# Refining a Two-Helix Minibinder Against a LysR-Family Regulator

The target is a putative LysR-family regulatory protein from Tistrella, and the sequence used may be one domain of it. Proteins of this family are typically bacterial transcription regulators that bind DNA.

Target sequence: MDLSFRHIRYFVAAAEAGSVTGAAALVGVSQSAVTEAIKSIEHQLGVPLLQRHPRGVSLTHEGHQFLRHAHAMIEALTAAGRTLSAAGRKLTGRLGLGVSPMVAGYFLADLLARFRRTFPGVEVAPSEDRRPFIEQLLINGELDVAILIVSEIEEKAALAHEVLARSQNRLWLPPNHRFLKRDRVTLFDVCEEPLIVLSADDYGDALARIFRRAGLTPRVLFETGSVEAVRSMVATGAGIAIAPDLAYRPWSLEGDRLEVRAIADPLPALDVGVVWRRGLERMPAVEHFLQSCRQGQRPGHRAGEMTA

The site is mostly helical and largely greasy. Phe5, Ile8, Ile41, Leu45 and Phe66 cluster at one end, and Ala72, Met73, Ala76, Leu77, Ala80, Leu84 and Leu91 continue along it. Polar and charged residues, among them Glu62, Gln65, Arg68, His69 and Arg94, are interspersed. A partner therefore needs a long nonpolar face with a few well-placed polar groups.

The binder is a 64-residue minibinder, with two helices joined by a short loop. Its starting version had no reliably predicted placement on the target.

Starting binder: SRKKFLKFFLEMFREFMESMLRAFKRAIKNNGGDDEEVKEIKEIFEEIYERAERFFEEEMEEED

No design here was made or tested in a laboratory; the structures and the effects on binding are all predictions. Each round altered the current best design, called the parent.

## Round 1: F5Y/F9Y/F13R/M17Q

These four mutations all fell on the binder's helix 1: two phenylalanines became tyrosines, Phe13 became arginine and Met17 became glutamine. The predicted affinity was lower, and the starting design remained the parent. Neither version had a dependable pose, so no contacts can explain the result. In general terms, every change added polarity, and the arginine added a charge as well. That may have weakened a helix face suited to a greasy site, but the four effects could not be separated.

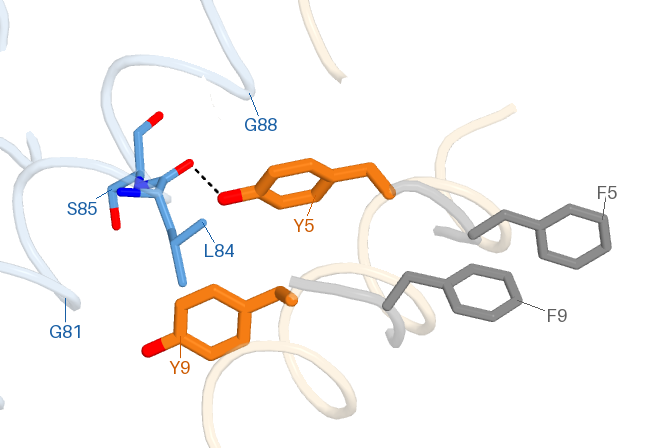
Close-up of F5Y and F9Y, with old side chains in gray, new ones in orange and the target's Gly81, Leu84, Ser85 and Gly88 in blue; the old binder is laid onto the new pose. Dashes in these pictures mark polar contacts in a single prediction; the description keeps to bonds found in a majority of the models.

## Round 2: F9L/E59Q

Here Phe9 on helix 1 became leucine, and Glu59 on helix 2 became glutamine. The pair was inferior by the score, so the parent stayed the same. Leucine is still nonpolar but lacks the flat aromatic ring, while glutamine keeps roughly the size of glutamate and loses its negative charge. With no trustworthy pose before or after, the structures did not show which change mattered, or why.

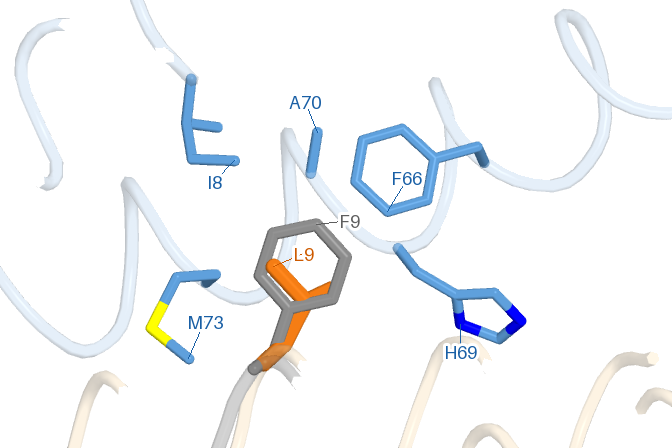
Close-up of F9L beside the target's Ile8, Phe66, His69, Ala70 and Met73.

## Round 3: M12I/F45W

Met12 on helix 1 became isoleucine and Phe45 on helix 2 became tryptophan. Predicted affinity was far higher, and this double mutant became the parent. It also had a confident pose, which the starting design lacked. In it, the binder's Ile12 nestled among the target's Met1, Ser4, Phe5, Ile8 and Met73, while Trp45 lay against Leu84. Both new side chains are bulky and nonpolar, which plausibly suited these mainly greasy surroundings. The two were never tested apart, so the gain belongs to the pair.

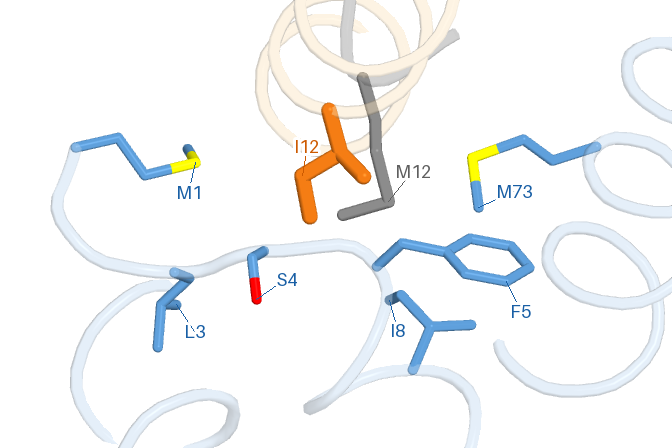
Close-up of M12I beside the target's Met1, Leu3, Ser4, Phe5, Ile8 and Met73.

## Round 4: F5L/R26L/E40D

Two helix 1 residues, Phe5 and Arg26, became leucine, and Glu40 on helix 2 was shortened to aspartate. The combination was predicted to be strongly harmful, and the parent was kept. In the parent, Phe5 touched the target's Leu45, Val47, Gln65, Phe66 and His69. Arg26 only grazed Glu142, and Glu40 had no lasting contact. The variant lost its reliable pose altogether. Giving up the phenylalanine's broad aromatic surface may have contributed, though the other two mutations cannot be excluded.

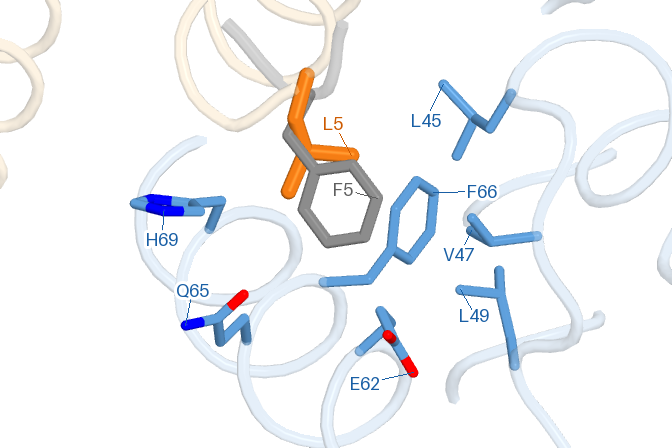
Close-up of F5L beside the target's Leu45, Val47, Leu49, Glu62, Gln65, Phe66 and His69.

## Round 5: N31S/G32S/I48N

Asn31, at the end of helix 1, and Gly32, in the loop, both became serine, while Ile48 on helix 2 became asparagine. Predicted affinity was far lower, and the parent did not change. Asn31 had rested against the target's Thr92 and Arg94, Gly32 had lightly met Arg94, and Ile48 had sat against Ala80, Thr83 and Leu84. No confident placement survived. One likely factor was the polar amide of Asn48 taking the place of a nonpolar side chain beside Ala80 and Leu84, but the round did not isolate it.

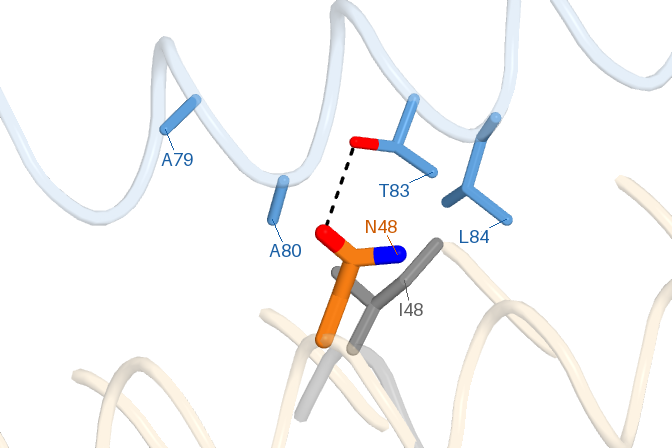
Close-up of I48N beside the target's Ala79, Ala80, Thr83 and Leu84.

## Round 6: F5M/F8M/F56L

Three phenylalanines were replaced: Phe5 and Phe8 on helix 1 by methionine, and Phe56 on helix 2 by leucine. The variant was inferior by the score, and the parent stayed in place. Met5 kept the target's Leu45 and Phe66 and gained Glu62, but lost Val47, Gln65 and His69. Met8 held on to Leu3, Ile41, Gln44, Leu45 and Phe66 while losing Met1 and Ile8. Leu56 still met Ala72 and Met73. The thinner contacts around positions 5 and 8 may have mattered, although the binder's Phe9 and Phe55 gained new ones, to Ile8 and Ala72.

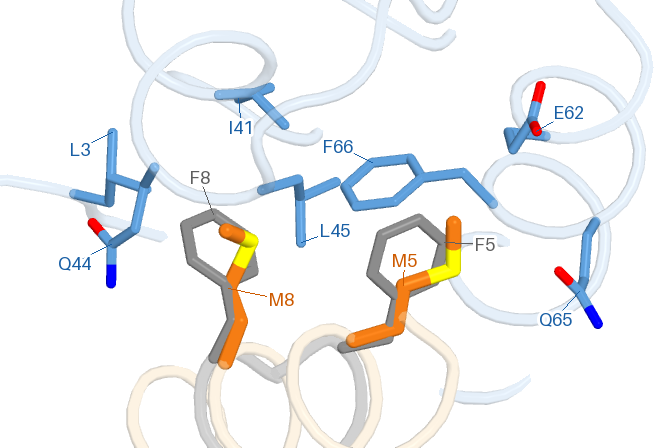
Close-up of F8M and F5M beside the target's Leu3, Ile41, Gln44, Leu45, Glu62, Gln65 and Phe66.

## Round 7: F9L/K29R/N30R/F56L

Phe9 and Phe56 became leucine, and Lys29 and Asn30, near the end of helix 1, became arginine. Predicted affinity was lower, so the same parent went forward. Leu9 kept the target's Phe66, His69 and Met73 and reached Ile8, but no longer met Ala70. Leu56 kept Ala72 and Met73 and added Ala76, which the binder's Phe13 also newly touched. Neither arginine held a lasting contact with the target. With so much preserved, the contacts did not account for the drop.

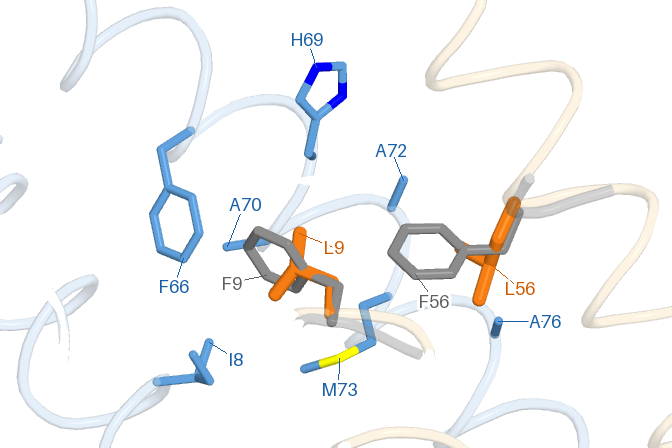
Close-up of F9L and F56L beside the target's Ile8, Phe66, His69, Ala70, Ala72, Met73 and Ala76.

## Round 8: N31V/E63Y

Asn31 became valine, and Glu63, near the end of helix 2, became tyrosine. This pair was predicted to be harmful, and the parent was retained. Val31 kept the target's Thr92 but lost Arg94. Tyr63 stayed against Arg68, without the salt bridge that Glu63 had formed there. Swapping a polar amide for a nonpolar side chain near charged Arg94 may have been part of the cost, but the round could not divide the blame.

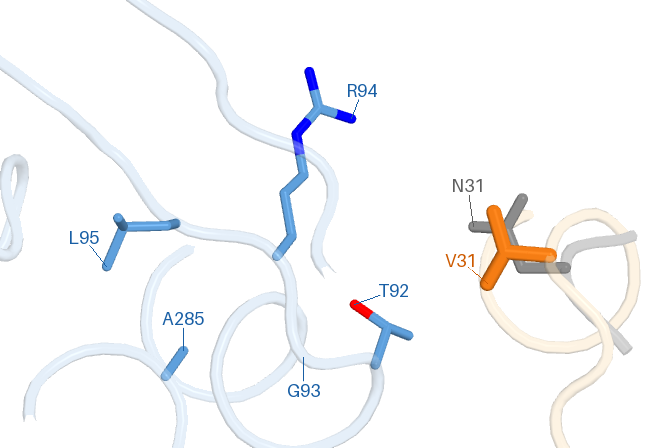
Close-up of N31V beside the target's Thr92, Gly93, Arg94, Leu95 and Ala285.

## Round 9: F9L/F13L/S19E/M20I

All four mutations were on helix 1: Phe9 and Phe13 became leucine, Ser19 became glutamate and Met20 became isoleucine. Predicted affinity fell by a large margin, leaving the parent unchanged. Previously, Phe9 had met the target's Phe66, His69, Ala70 and Met73, Phe13 had met Met73 and Leu77, and Met20 had met Gly81. Ser19 had merely skimmed Asn140. The variant had no dependable pose. Losing two aromatic rings from one helix face is a plausible contributor, but not a proven one.

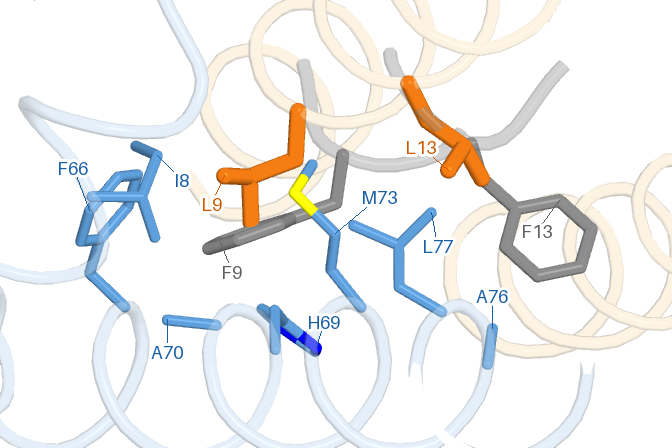
Close-up of F9L and F13L beside the target's Ile8, Phe66, His69, Ala70, Met73, Ala76 and Leu77.

## Round 10: F5M/I48T/E63H

Phe5 became methionine, Ile48 became threonine and Glu63 became histidine. Together they were superior by the score, and all three were carried into a new parent. Met5 retained the target's Leu45, Gln65, Phe66 and His69, losing only Val47. Thr48 kept Ala80 and Thr83 but gave up Leu84, which the binder's Ile41 also lost. His63 still lay against Arg68, though the salt bridge was gone. Elsewhere the binder's Phe9 reached Ile8, Phe55 reached Ala76 and Glu59 reached Ala72. These added contacts may have outweighed the losses, but no single mutation can claim the gain.

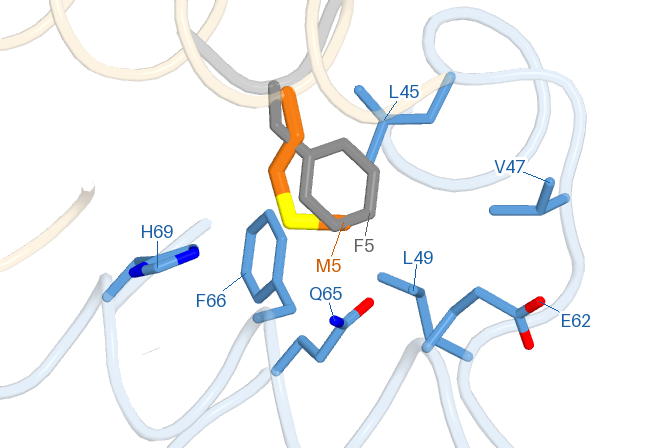
Close-up of F5M beside the target's Leu45, Val47, Leu49, Glu62, Gln65, Phe66 and His69.

## Round 11: F8W/F9A/E15L

On helix 1, Phe8 became tryptophan, Phe9 became alanine and Glu15 became leucine. The result was predicted to be very harmful, and the parent from the previous round stood. Phe8 had been surrounded by the target's Leu3, Ile8, Ile41, Gln44, Leu45 and Phe66, and Phe9 by Ile8, Phe66, His69, Ala70 and Met73. Glu15 had no lasting contact. The confident pose disappeared. Alanine is far smaller than phenylalanine and could have left much of that surface uncovered, though the larger tryptophan may also have fitted poorly.

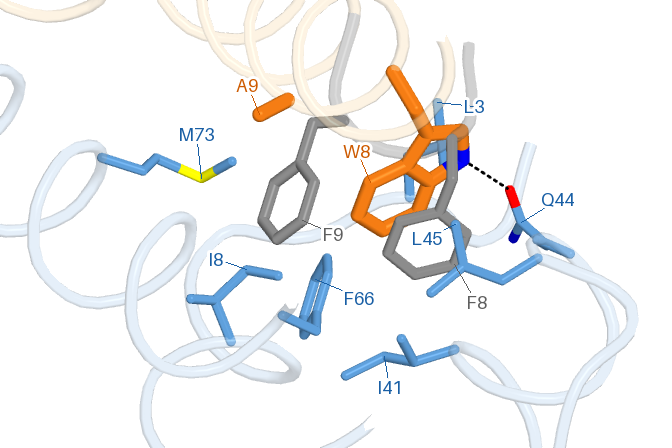
Close-up of F8W and F9A beside the target's Leu3, Ile8, Ile41, Gln44, Leu45, Phe66 and Met73.

## Round 12: S1G/F56S/D64F

Ser1 at the start of the chain became glycine, Phe56 on helix 2 became serine, and Asp64 at the far end became phenylalanine. Predicted affinity was much lower, so the parent held. Ser1 had made only slight contact with the target's Leu45, whereas Phe56 had covered Ala72 and Met73, and Asp64 had hydrogen-bonded to His69. No reliable pose remained. Small, polar serine was probably a poor substitute for phenylalanine beside Met73, but the lost hydrogen bond may have counted too.

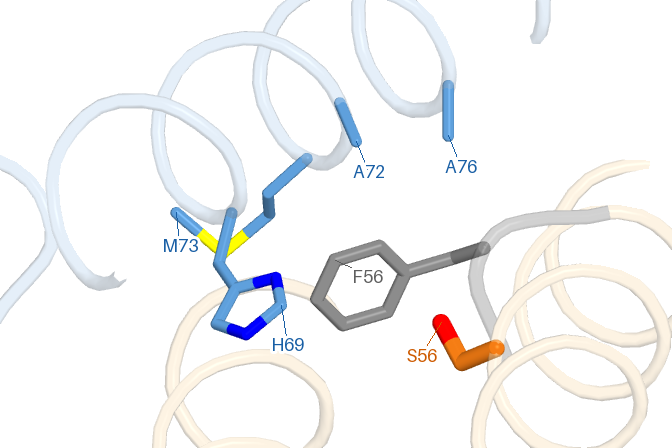
Close-up of F56S beside the target's His69, Ala72, Met73 and Ala76, with the variant laid onto the earlier design's pose.

## Round 13: F8V/I28H

Phe8 became valine, and Ile28, farther along helix 1, became histidine. The pair was far inferior by the score, and the parent was not replaced. Val8 met only the target's Met1 and Leu45, in place of the six residues Phe8 had touched. His28 kept a faint contact with Thr92 and lost the one with Leu91. On helix 2, the binder's Ile41 lost Ala87, and Phe55 lost Glu75 and Ala76. Valine's smaller size probably explains the shrunken contact at position 8, if not the whole decline.

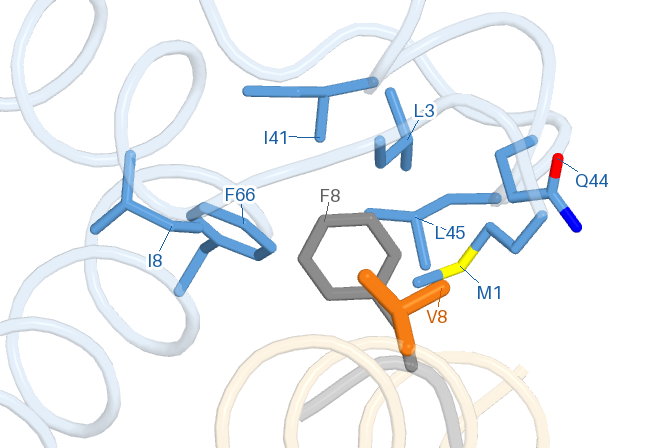
Close-up of F8V beside the target's Met1, Leu3, Ile8, Ile41, Gln44, Leu45 and Phe66.

## Round 14: F9L/D35E/E37Q/M60F

Phe9 became leucine, and three helix 2 residues changed: Asp35 to glutamate, Glu37 to glutamine and Met60 to phenylalanine. Predicted affinity was higher, and all four mutations were kept in the new parent. Leu9 held the target's Phe66, His69 and Met73 but lost Ile8 and Ala70. Glu35, like Asp35, had no lasting contact. Gln37 gained a side-chain hydrogen bond to the backbone of Leu91, and Phe60 stayed against His69, as Met60 had. The binder's Met5 exchanged His69 for Glu62. The new hydrogen bond is a plausible contributor, but the benefit belongs to the set.

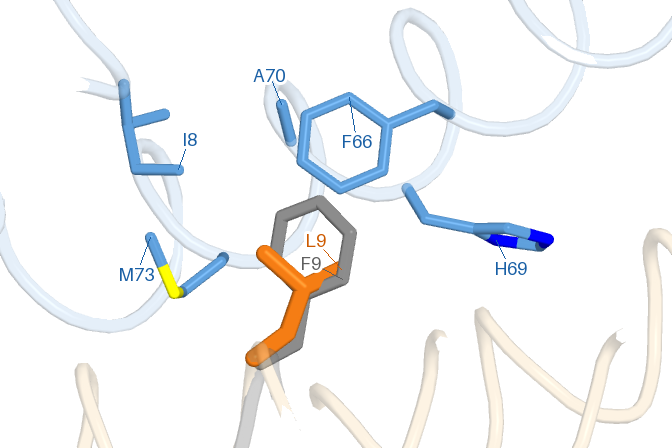
Close-up of F9L beside the target's Ile8, Phe66, His69, Ala70 and Met73.

This last parent was the best design overall, with a confident modelled pose and a predicted affinity far above that of the starting binder.

Final binder: SRKKMLKFLLEIFREFMESMLRAFKRAIKNNGGDEEQVKEIKEIWEETYERAERFFEEEFEEHD

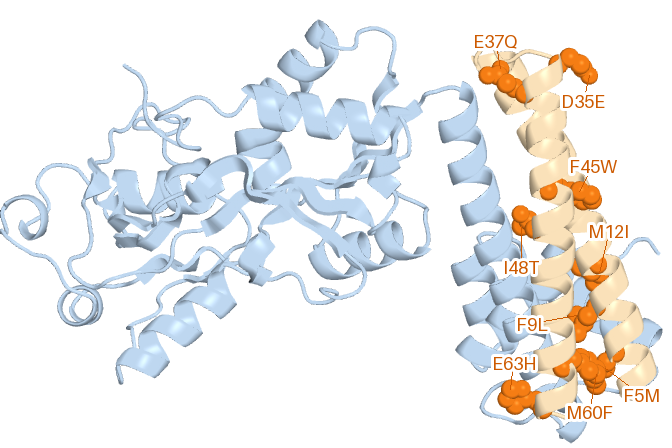
The whole final complex, with the target in pale blue, the binder in pale orange and the side chains that differ from the start as orange spheres.

## What this target wants from a binder

The predictions favor a continuous nonpolar face across both helices. On helix 1, Phe8 is the broadest anchor, set among the target's Met1, Leu3, Ile8, Ile41, Gln44, Leu45 and Phe66. Methionine, valine and tryptophan there all appeared in losing combinations, so phenylalanine is the safest choice. Ile12, Phe13, Phe16, Met17, Met20 and Phe24 extend this face toward Leu84 and Ser85. On helix 2, Ile41, Ile44, Trp45, Phe55 and Phe56 do similar work from Leu91 back to Met73.

Some positions depend on their context. Methionine at position 5 and leucine at position 9 each appeared in both losing and winning sets, so neither is good or bad by itself. Position 48 was predicted to accept threonine in a winning set, while asparagine appeared in a sharply losing one. At position 63, histidine came with a gain and tyrosine with a loss, though both gave up the salt bridge to Arg68; that bridge does not seem essential.

Polar groups look most useful at the edges: Asn31 near Thr92 and Arg94, and Gln37 bonded to the backbone of Leu91. The predictions advise against placing small or polar side chains at the greasy anchors, or trimming several large ones at once. Since most mutations were tested in groups, these are leanings rather than rules, and whether any of these designs truly binds is unknown.